Mutating a nanobody against SepF

The target is cell division protein SepF from a Candidatus Aenigmatarchaeota archaeon: MPILKGFLGKRDETFDEDEFLEVDVDLSHEAGTRVPIKIVRLNEYNDAERIQKAVREGNIVLVKIKTLKERDMTELKRAIERLRKTTTAINGDIVGVDEDYVIVTPSYAHVHRSEAE

The starting nanobody, numbered sequentially along its chain, is: QVQLVESGGGSVQAGGSLRLSCAASGNISSIWNMGWFRQGPGKEREGVASIDIVLRRTYYTDSVKGRFTISQDNAKNTIYLQMNSLKPEDTAMYFCAGTSKVLSSGLRVSDYDYWGRGTQVTVSS

Computed backbone of the complex, before any changes:
Amino acid sequence: MPILKGFLGKRDETFDEDEFLEVDVDLSHEAGTRVPIKIVRLNEYNDAERIQKAVREGNIVLVKIKTLKERDMTELKRAIERLRKTTTAINGDIVGVDEDYVIVTPSYAHVHRSEAE
Amino acid sequence: QVQLVESGGGSVQAGGSLRLSCAASGNISSIWNMGWFRQGPGKEREGVASIDIVLRRTYYTDSVKGRFTISQDNAKNTIYLQMNSLKPEDTAMYFCAGTSKVLSSGLRVSDYDYWGRGTQVTVSS
């Protein structure tokens, strides 16, 4: 399980391998194993609704904040706080990346935070 | 345009506790990340703890994890550093810093634009 091992092997736990009888389910038949990522520009407060909808639909969203940040930092902060409340409600994640972006994720994904960052 | 004023430093024996405060004033709506940095004798300034005050995320350098806690009081535009189980190695000038940047960890000195004058923390053996 390359994807799951990549995430878990870093911290290892190992879980356990014992946790189950391995049933070899061939997931290669499902074309939808890729996780969708949307890139959305946040230009005004109300754009937060579109981002919220995208996250609730299961997309990881990369939010470009530079335009609104340069125009109205207070409006940006309110929009981001609205997104933070949504991620809390759905048990997702929201993290700043560089000066210009915020990543918002559904519950199945989270941004890894390394000690060497 | 932003002013940061630290307080709460002092001398304490190893194992003791101190709480630092940093009050922000001026154009505080421009601030996104704040942090605590320290500079020991003969050493370079280093990140200790940071907080994204919008996303409410905190970061710590390894040597202080489990002992130090950064927190914020938005009503007073103040962040704090609660320092427990202090060690002589924690002796340093502690600086508060702020930036308008959205950062991934916030522990790099070069990312910060606003700095306080610092408050001395001395931990004796």

All structures here are computed, and every change in binding is a model's prediction about the interface, with nothing measured.

Introduce R57F/S104R into the nanobody, and what you get is no real shift in predicted binding. In CDR2, F57 gives up arginine's salt bridge to target D93, but lies against target R113 without the charge repulsion. In CDR3, R104 only grazes the target. Gains and losses may cancel, and the starting sequence remains our working design.

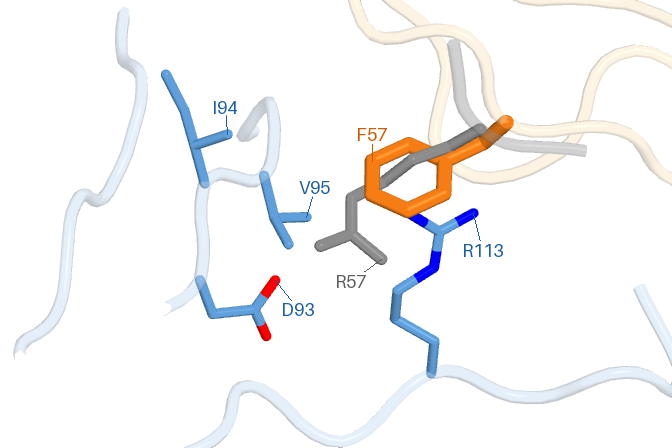
R57F beside target D93, I94, V95 and R113, with the old side chain gray, the new one orange and target residues blue. Dashes in these pictures mark polar contacts in a single prediction; the text follows the consensus of the predictions, so the two can differ.

The S100I/S104G variant shows poorer predicted binding. The backbone hydrogen bond from CDR3 position 100 to target K69 disappears, and isoleucine finds no stable partner. G104, like the serine, just brushes target G96. The lost bond is a plausible cause, though the mutations come together. We keep neither.

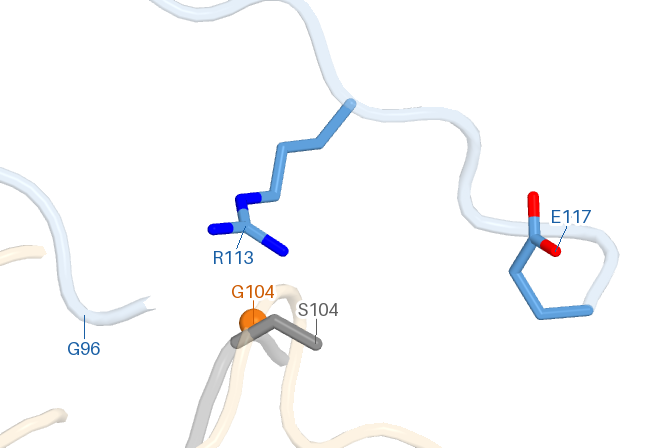
S104G with target G96, R113 and E117.

One would expect L55I/V102Y, compared with the working design, to bind much more weakly. The model cannot place it reliably, so we have only the old contacts: L55 in CDR2 rests on target I80, I94 and V95, and the nanobody's V102 on target I65 and G96. Changing shape at either snug site could spoil the fit.

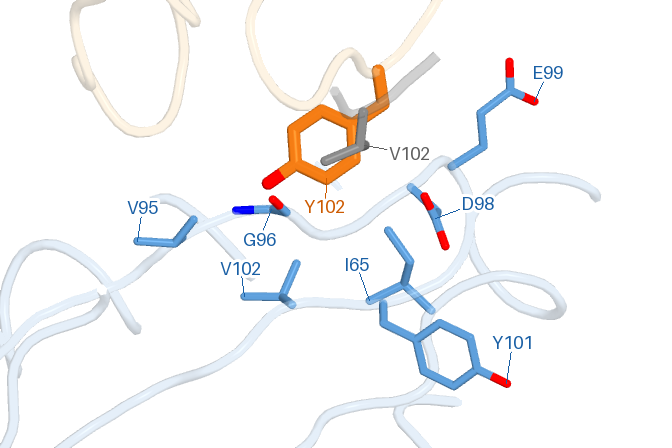
V102Y with target I65, V95, G96, D98, E99, Y101 and V102.

The short version for R57K/V102P: likely better binding. K57 keeps the salt bridge to target D93 and no longer crowds the positive R113. P102 sits against target G96 and D100. Nearby, the nanobody's S104 gains a backbone-to-backbone hydrogen bond with target G96, its Y59 bonds to the backbone of target R113, and its W32 reaches target I65. Proline may stiffen CDR3 in a useful shape, but we cannot divide the credit. This becomes the working design.

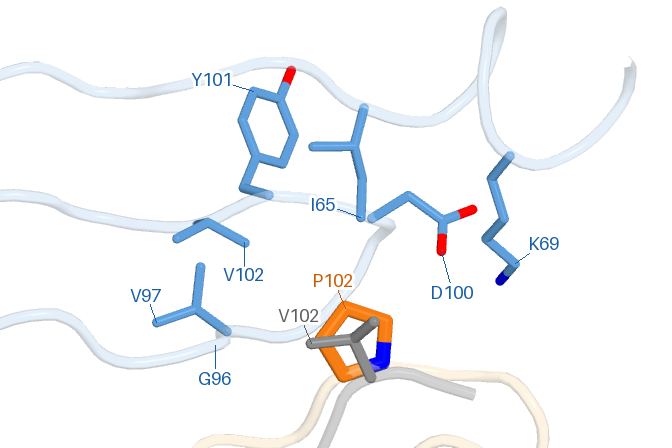
V102P with target I65, K69, G96, V97, D100, Y101 and V102.

The next step introduces S104Y, and we get a decline in predicted binding. Tyrosine bonds to the backbone of target H112 and leans on R113, but the backbone bond to target G96 goes, as do the contacts of the nanobody's T61 and L107 with target E115. The ring seems to disturb more than it adds, so serine stays.

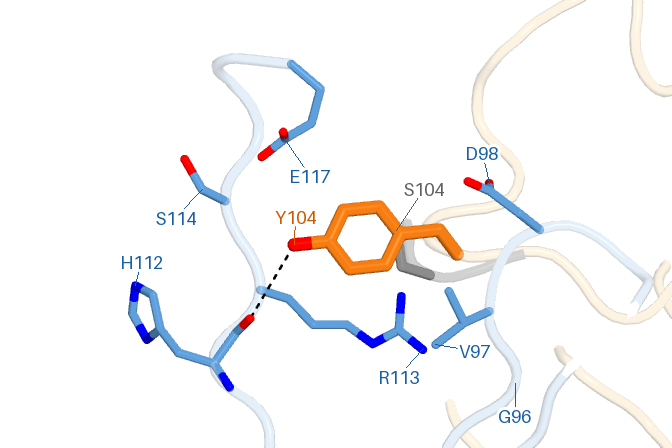
S104Y with target G96, V97, D98, H112, R113, S114 and E117.

The R56W variant shows poorer computed binding. In the working design, this CDR2 arginine forms a salt bridge with target E81, despite lying near the positive R84. Tryptophan still touches R84 but cannot pair with E81, and the nanobody's T58 and Y59 lose their hydrogen bonds to target R113. Arginine is apparently worth its awkward neighbor, and we retain it.

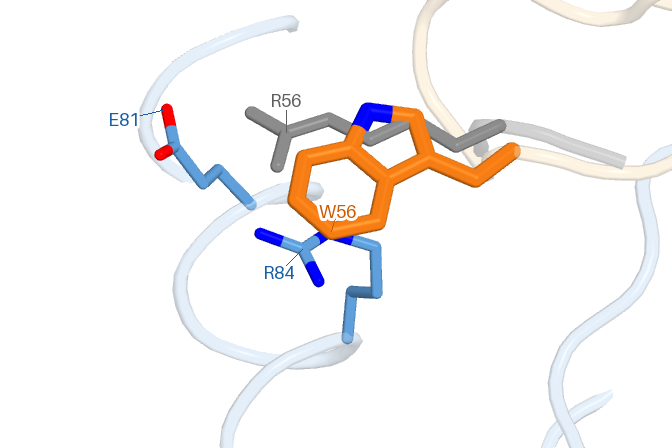
R56W with target E81 and R84.

One would expect D111Q to bind more tightly than the working design. The CDR3 aspartate sits near target D98, negative against negative. Glutamine makes no lasting contact here, but removes that repulsion, and the nanobody's P102 gains a backbone bond to D98 while its S104 settles against target R113. Removing an unfavorable charge seems to be enough, and we carry Q111 forward.

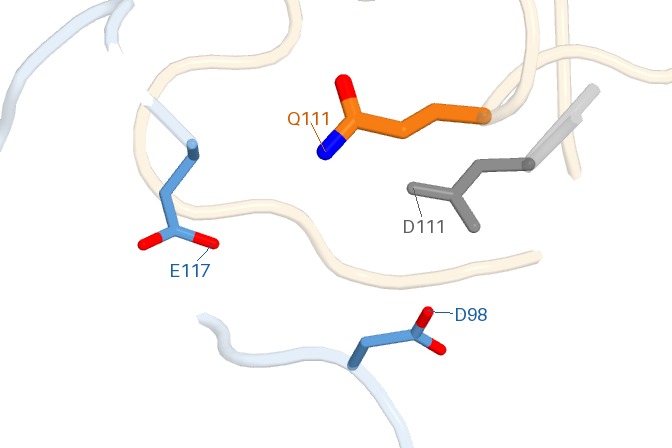
D111Q with target D98 and E117.

For R56L/L107R, the short version is likely much worse binding. Leucine at 56 forfeits the salt bridge to target E81. In CDR3, L107 lies against target E115, and arginine only skims that residue, despite the opposite charge. Backbone bonds to target R113 and S114 are lost too. Either mutation could contribute, and both are dropped.

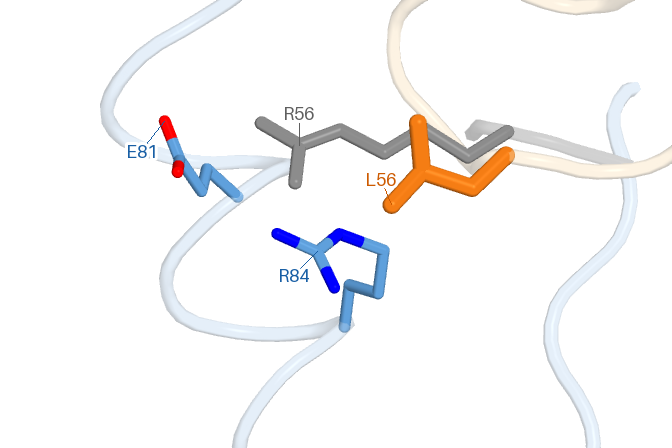
R56L with target E81 and R84.

Introduce S30F/L55Y, and what you get is a steep decline in predicted binding, with no dependable docking. S30 in CDR1 has only glancing contact with target M73, while L55 occupies the hydrophobic patch at target I80, I94 and V95. Tyrosine may be too large there, though phenylalanine could also be responsible. The working design stands.

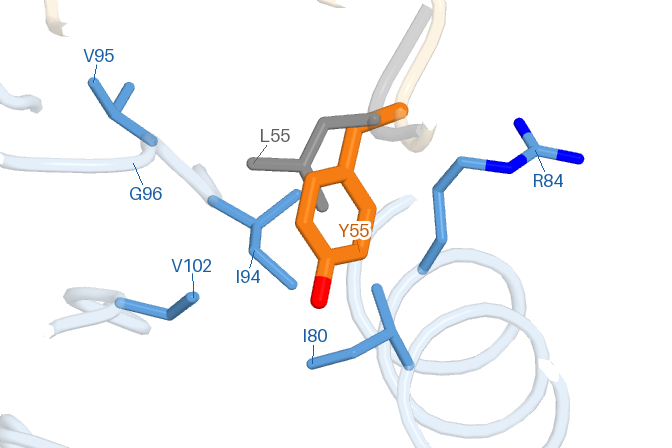
L55Y laid onto the earlier design's pose, with target I80, R84, I94, V95, G96 and V102.

The W32S/S104R variant shows far poorer predicted binding, and its position on the target is uncertain. W32 in CDR1 covers target I65, M73 and L76, a greasy surface that serine is too small and polar to cover. Arginine may also disrupt the bonds of S104 to target G96 and R113, although the first step tolerated it in another setting. We keep neither.

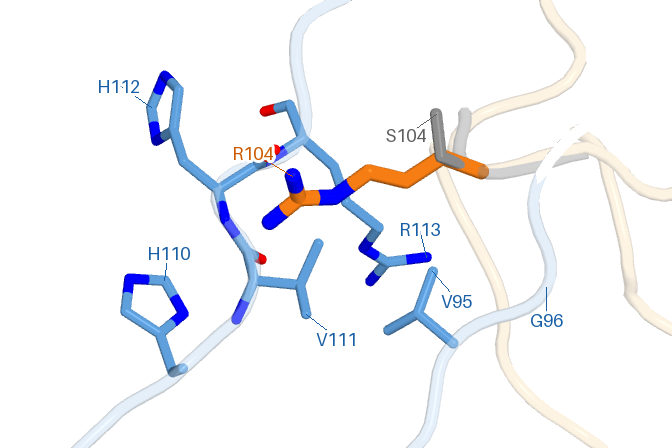
S104R laid onto the earlier design's pose, with target V95, G96, H110, V111, H112 and R113.

One would expect P102Y/L103R to bind far more weakly than the working design. Again no trustworthy complex emerges. P102 normally nestles against target G96, V97 and D100, with L103 against target D98. Both variants with tyrosine at 102 have now fared badly, which suggests limited room, though neither isolates it. We leave this pair behind.

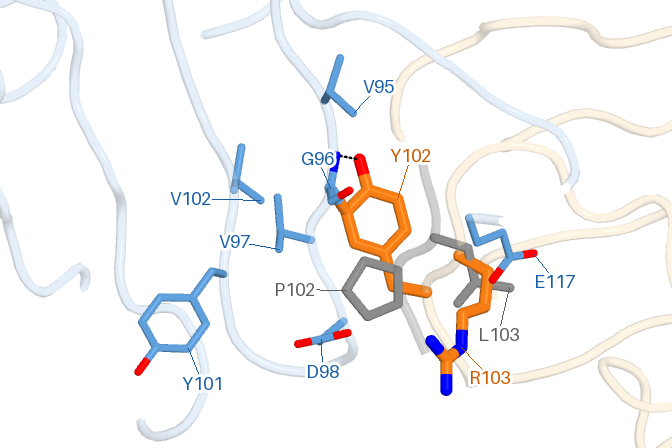
P102Y/L103R with target V95, G96, V97, D98, Y101, V102 and E117.

The short version for Y59M/S104F: likely much worse binding. Methionine lacks the hydroxyl that lets Y59 bond to the backbone of target R113 and E115. F104 spreads over target V95, V111, R113 and E117, but loses the backbone bond to G96. Extra hydrophobic contact appears a poor exchange for these hydrogen bonds, and the working design is unchanged.

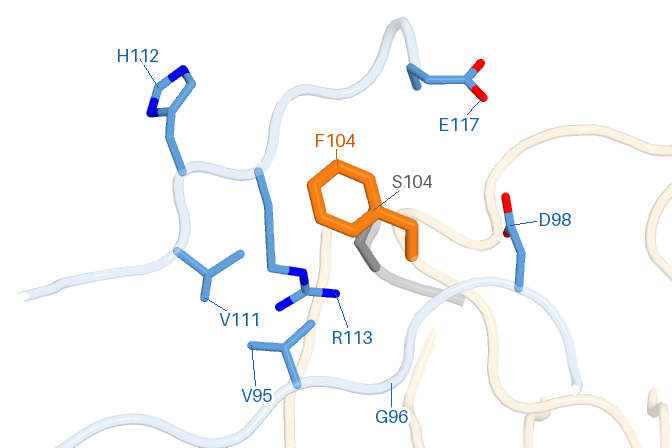
S104F with target V95, G96, D98, V111, H112, R113 and E117.

Introduce P102V/D113Q, and we get a decline in predicted binding. Position 113 in CDR3 has no stable target contact either way. Restoring valine shifts the backbone bond from target D98 to E99, and the nanobody's W32 lets go of target I65. Even a new salt bridge from its K101 to target E99 does not compensate. Proline probably positions the loop better, and we keep neither change.

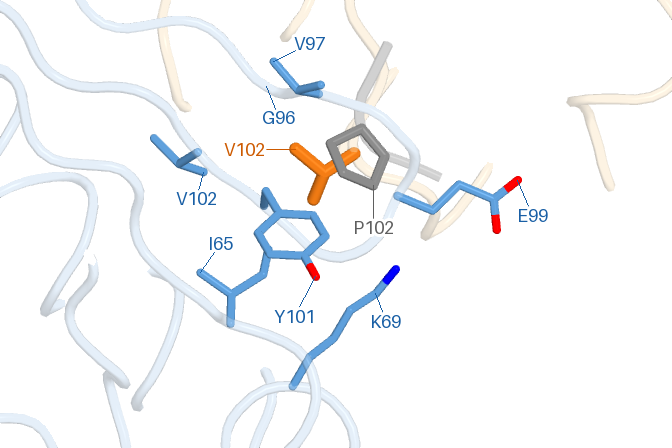
P102V with target I65, K69, G96, V97, E99, Y101 and V102.

The V54W variant shows far poorer predicted binding, and the model finds no convincing placement. This single mutation tells us directly that the CDR2 position matters. Valine fits against K77 and I80 on a target helix, where tryptophan is presumably too bulky. Valine stays.

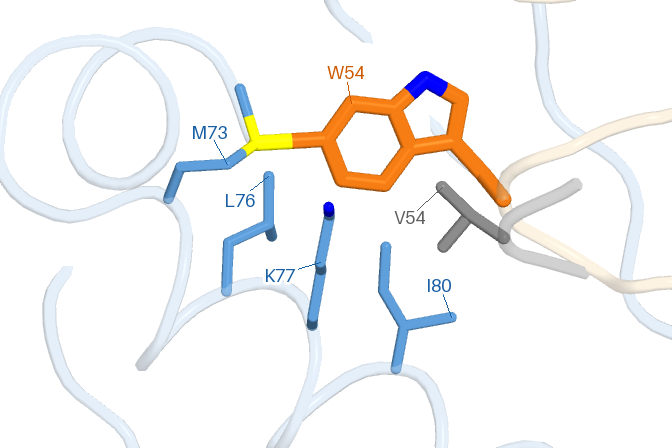
V54W with target M73, L76, K77 and I80.

One would expect K101G/Q111D to bind more weakly than the working design. Lysine and glycine at 101 both touch the target only lightly, but aspartate returns a negative charge near target E99. CDR3 loses backbone bonds to target K69 and D98, and the nanobody's L55 leaves target I80. Repulsion fits the D111Q result, though glycine may also loosen the loop. Both are discarded.

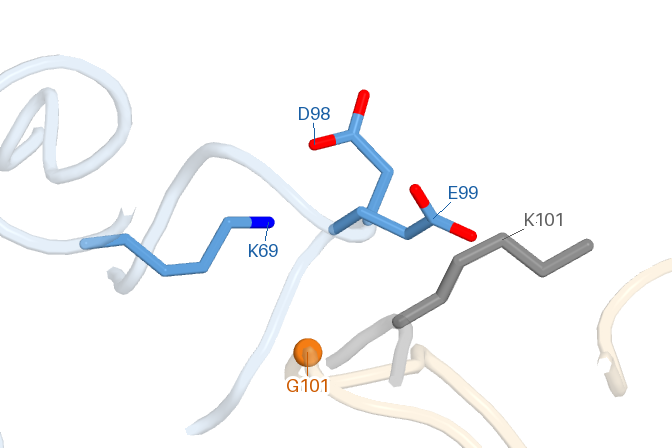
K101G with target K69, D98 and E99.

For S29I/K101R, the short version is likely much worse binding, with no reliable structure of the complex. S29 in CDR1 bonds to target K77 through its backbone, and K101 only brushes target K69 and D98. Those contacts do not explain so large a drop, and we keep the working design.

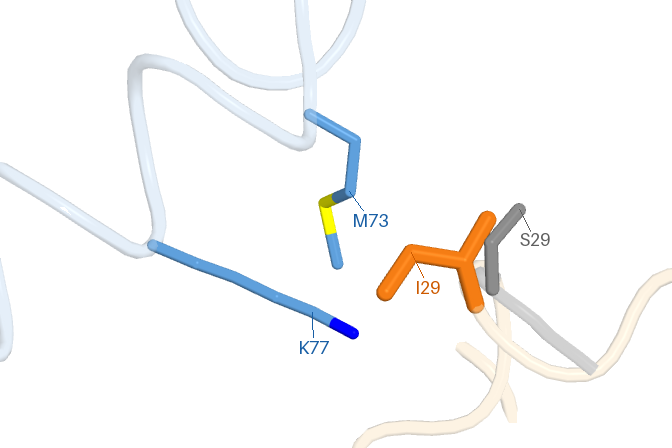
S29I laid onto the earlier design's pose, with target M73 and K77.

Introduce L55V/L103R, and what you get is an improvement in predicted binding. The smaller V55 keeps contact with target I94 while releasing I80 and V95. R103 turns a simple contact with target D98 into a salt bridge, although the nanobody's P102 loses its backbone bond there. Charge pairing is the tempting explanation, but valine may help too. R103 is evidently acceptable here, which points to tyrosine as the trouble in P102Y/L103R. Both mutations enter the working design.

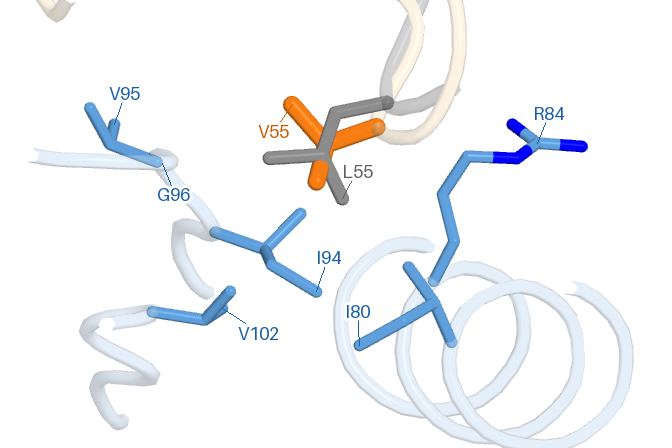
L55V with target I80, R84, I94, V95, G96 and V102.

The S104G variant shows poorer predicted binding. Glycine preserves the backbone bond to target G96 but loses hold of target R113. The nanobody's T58 also loses its bond to R113, and its Y59 pulls away from target S114 and E115. Serine seems to help organize this region, so it stays.

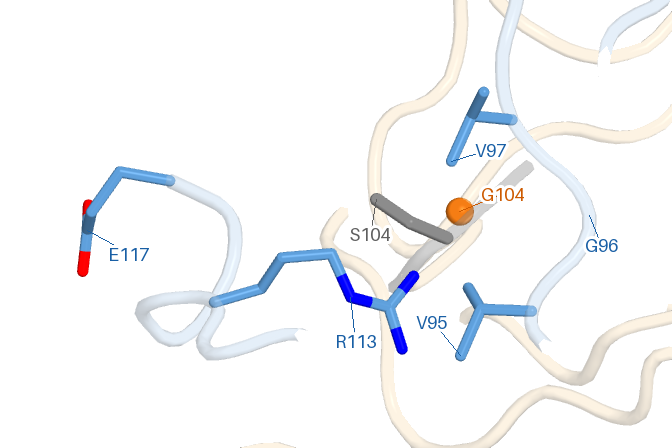
S104G with target V95, G96, V97, R113 and E117.

The best design overall carries L55V/R57K/V102P/L103R/D111Q. It is confidently modelled and predicted to bind far better than the start: QVQLVESGGGSVQAGGSLRLSCAASGNISSIWNMGWFRQGPGKEREGVASIDIVVRKTYYTDSVKGRFTISQDNAKNTIYLQMNSLKPEDTAMYFCAGTSKPRSSGLRVSQYDYWGRGTQVTVSS

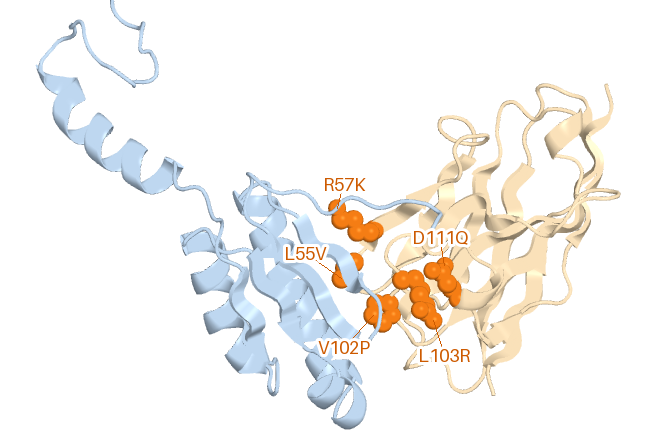
The final complex, with the target pale blue, the nanobody pale orange and side chains that differ from the start as orange spheres.

So what does SepF want from a binder? The predictions favor hydrophobic side chains fitted to its helical face and neighboring strand: the nanobody's W32 over target I65, M73 and L76, a compact V54 against target K77 and I80, and a modest aliphatic residue at 55 against target I94. They also favor positive charges facing the target's acids, with R56 at E81, K57 at D93 and R103 at D98, and neutral glutamine over aspartate at nanobody position 111.

Hydrogen bonds carry much of the remaining modelled interface. The nanobody's S29 and S100 use their backbones to hold target K77 and K69. Proline at 102 and serine at 104 suit the target strand around G96, while the nanobody's S104, T58 and Y59 grip the target's tail around R113, with tyrosine's hydroxyl reaching its backbone.

The predictions argue against large rings at nanobody positions 54, 56 and 104, and probably at 55 and 102, though those changes never come alone. They also discourage glycine at 104, negative charge near target D98 and E99, and added bulk that costs an existing hydrogen bond or salt bridge.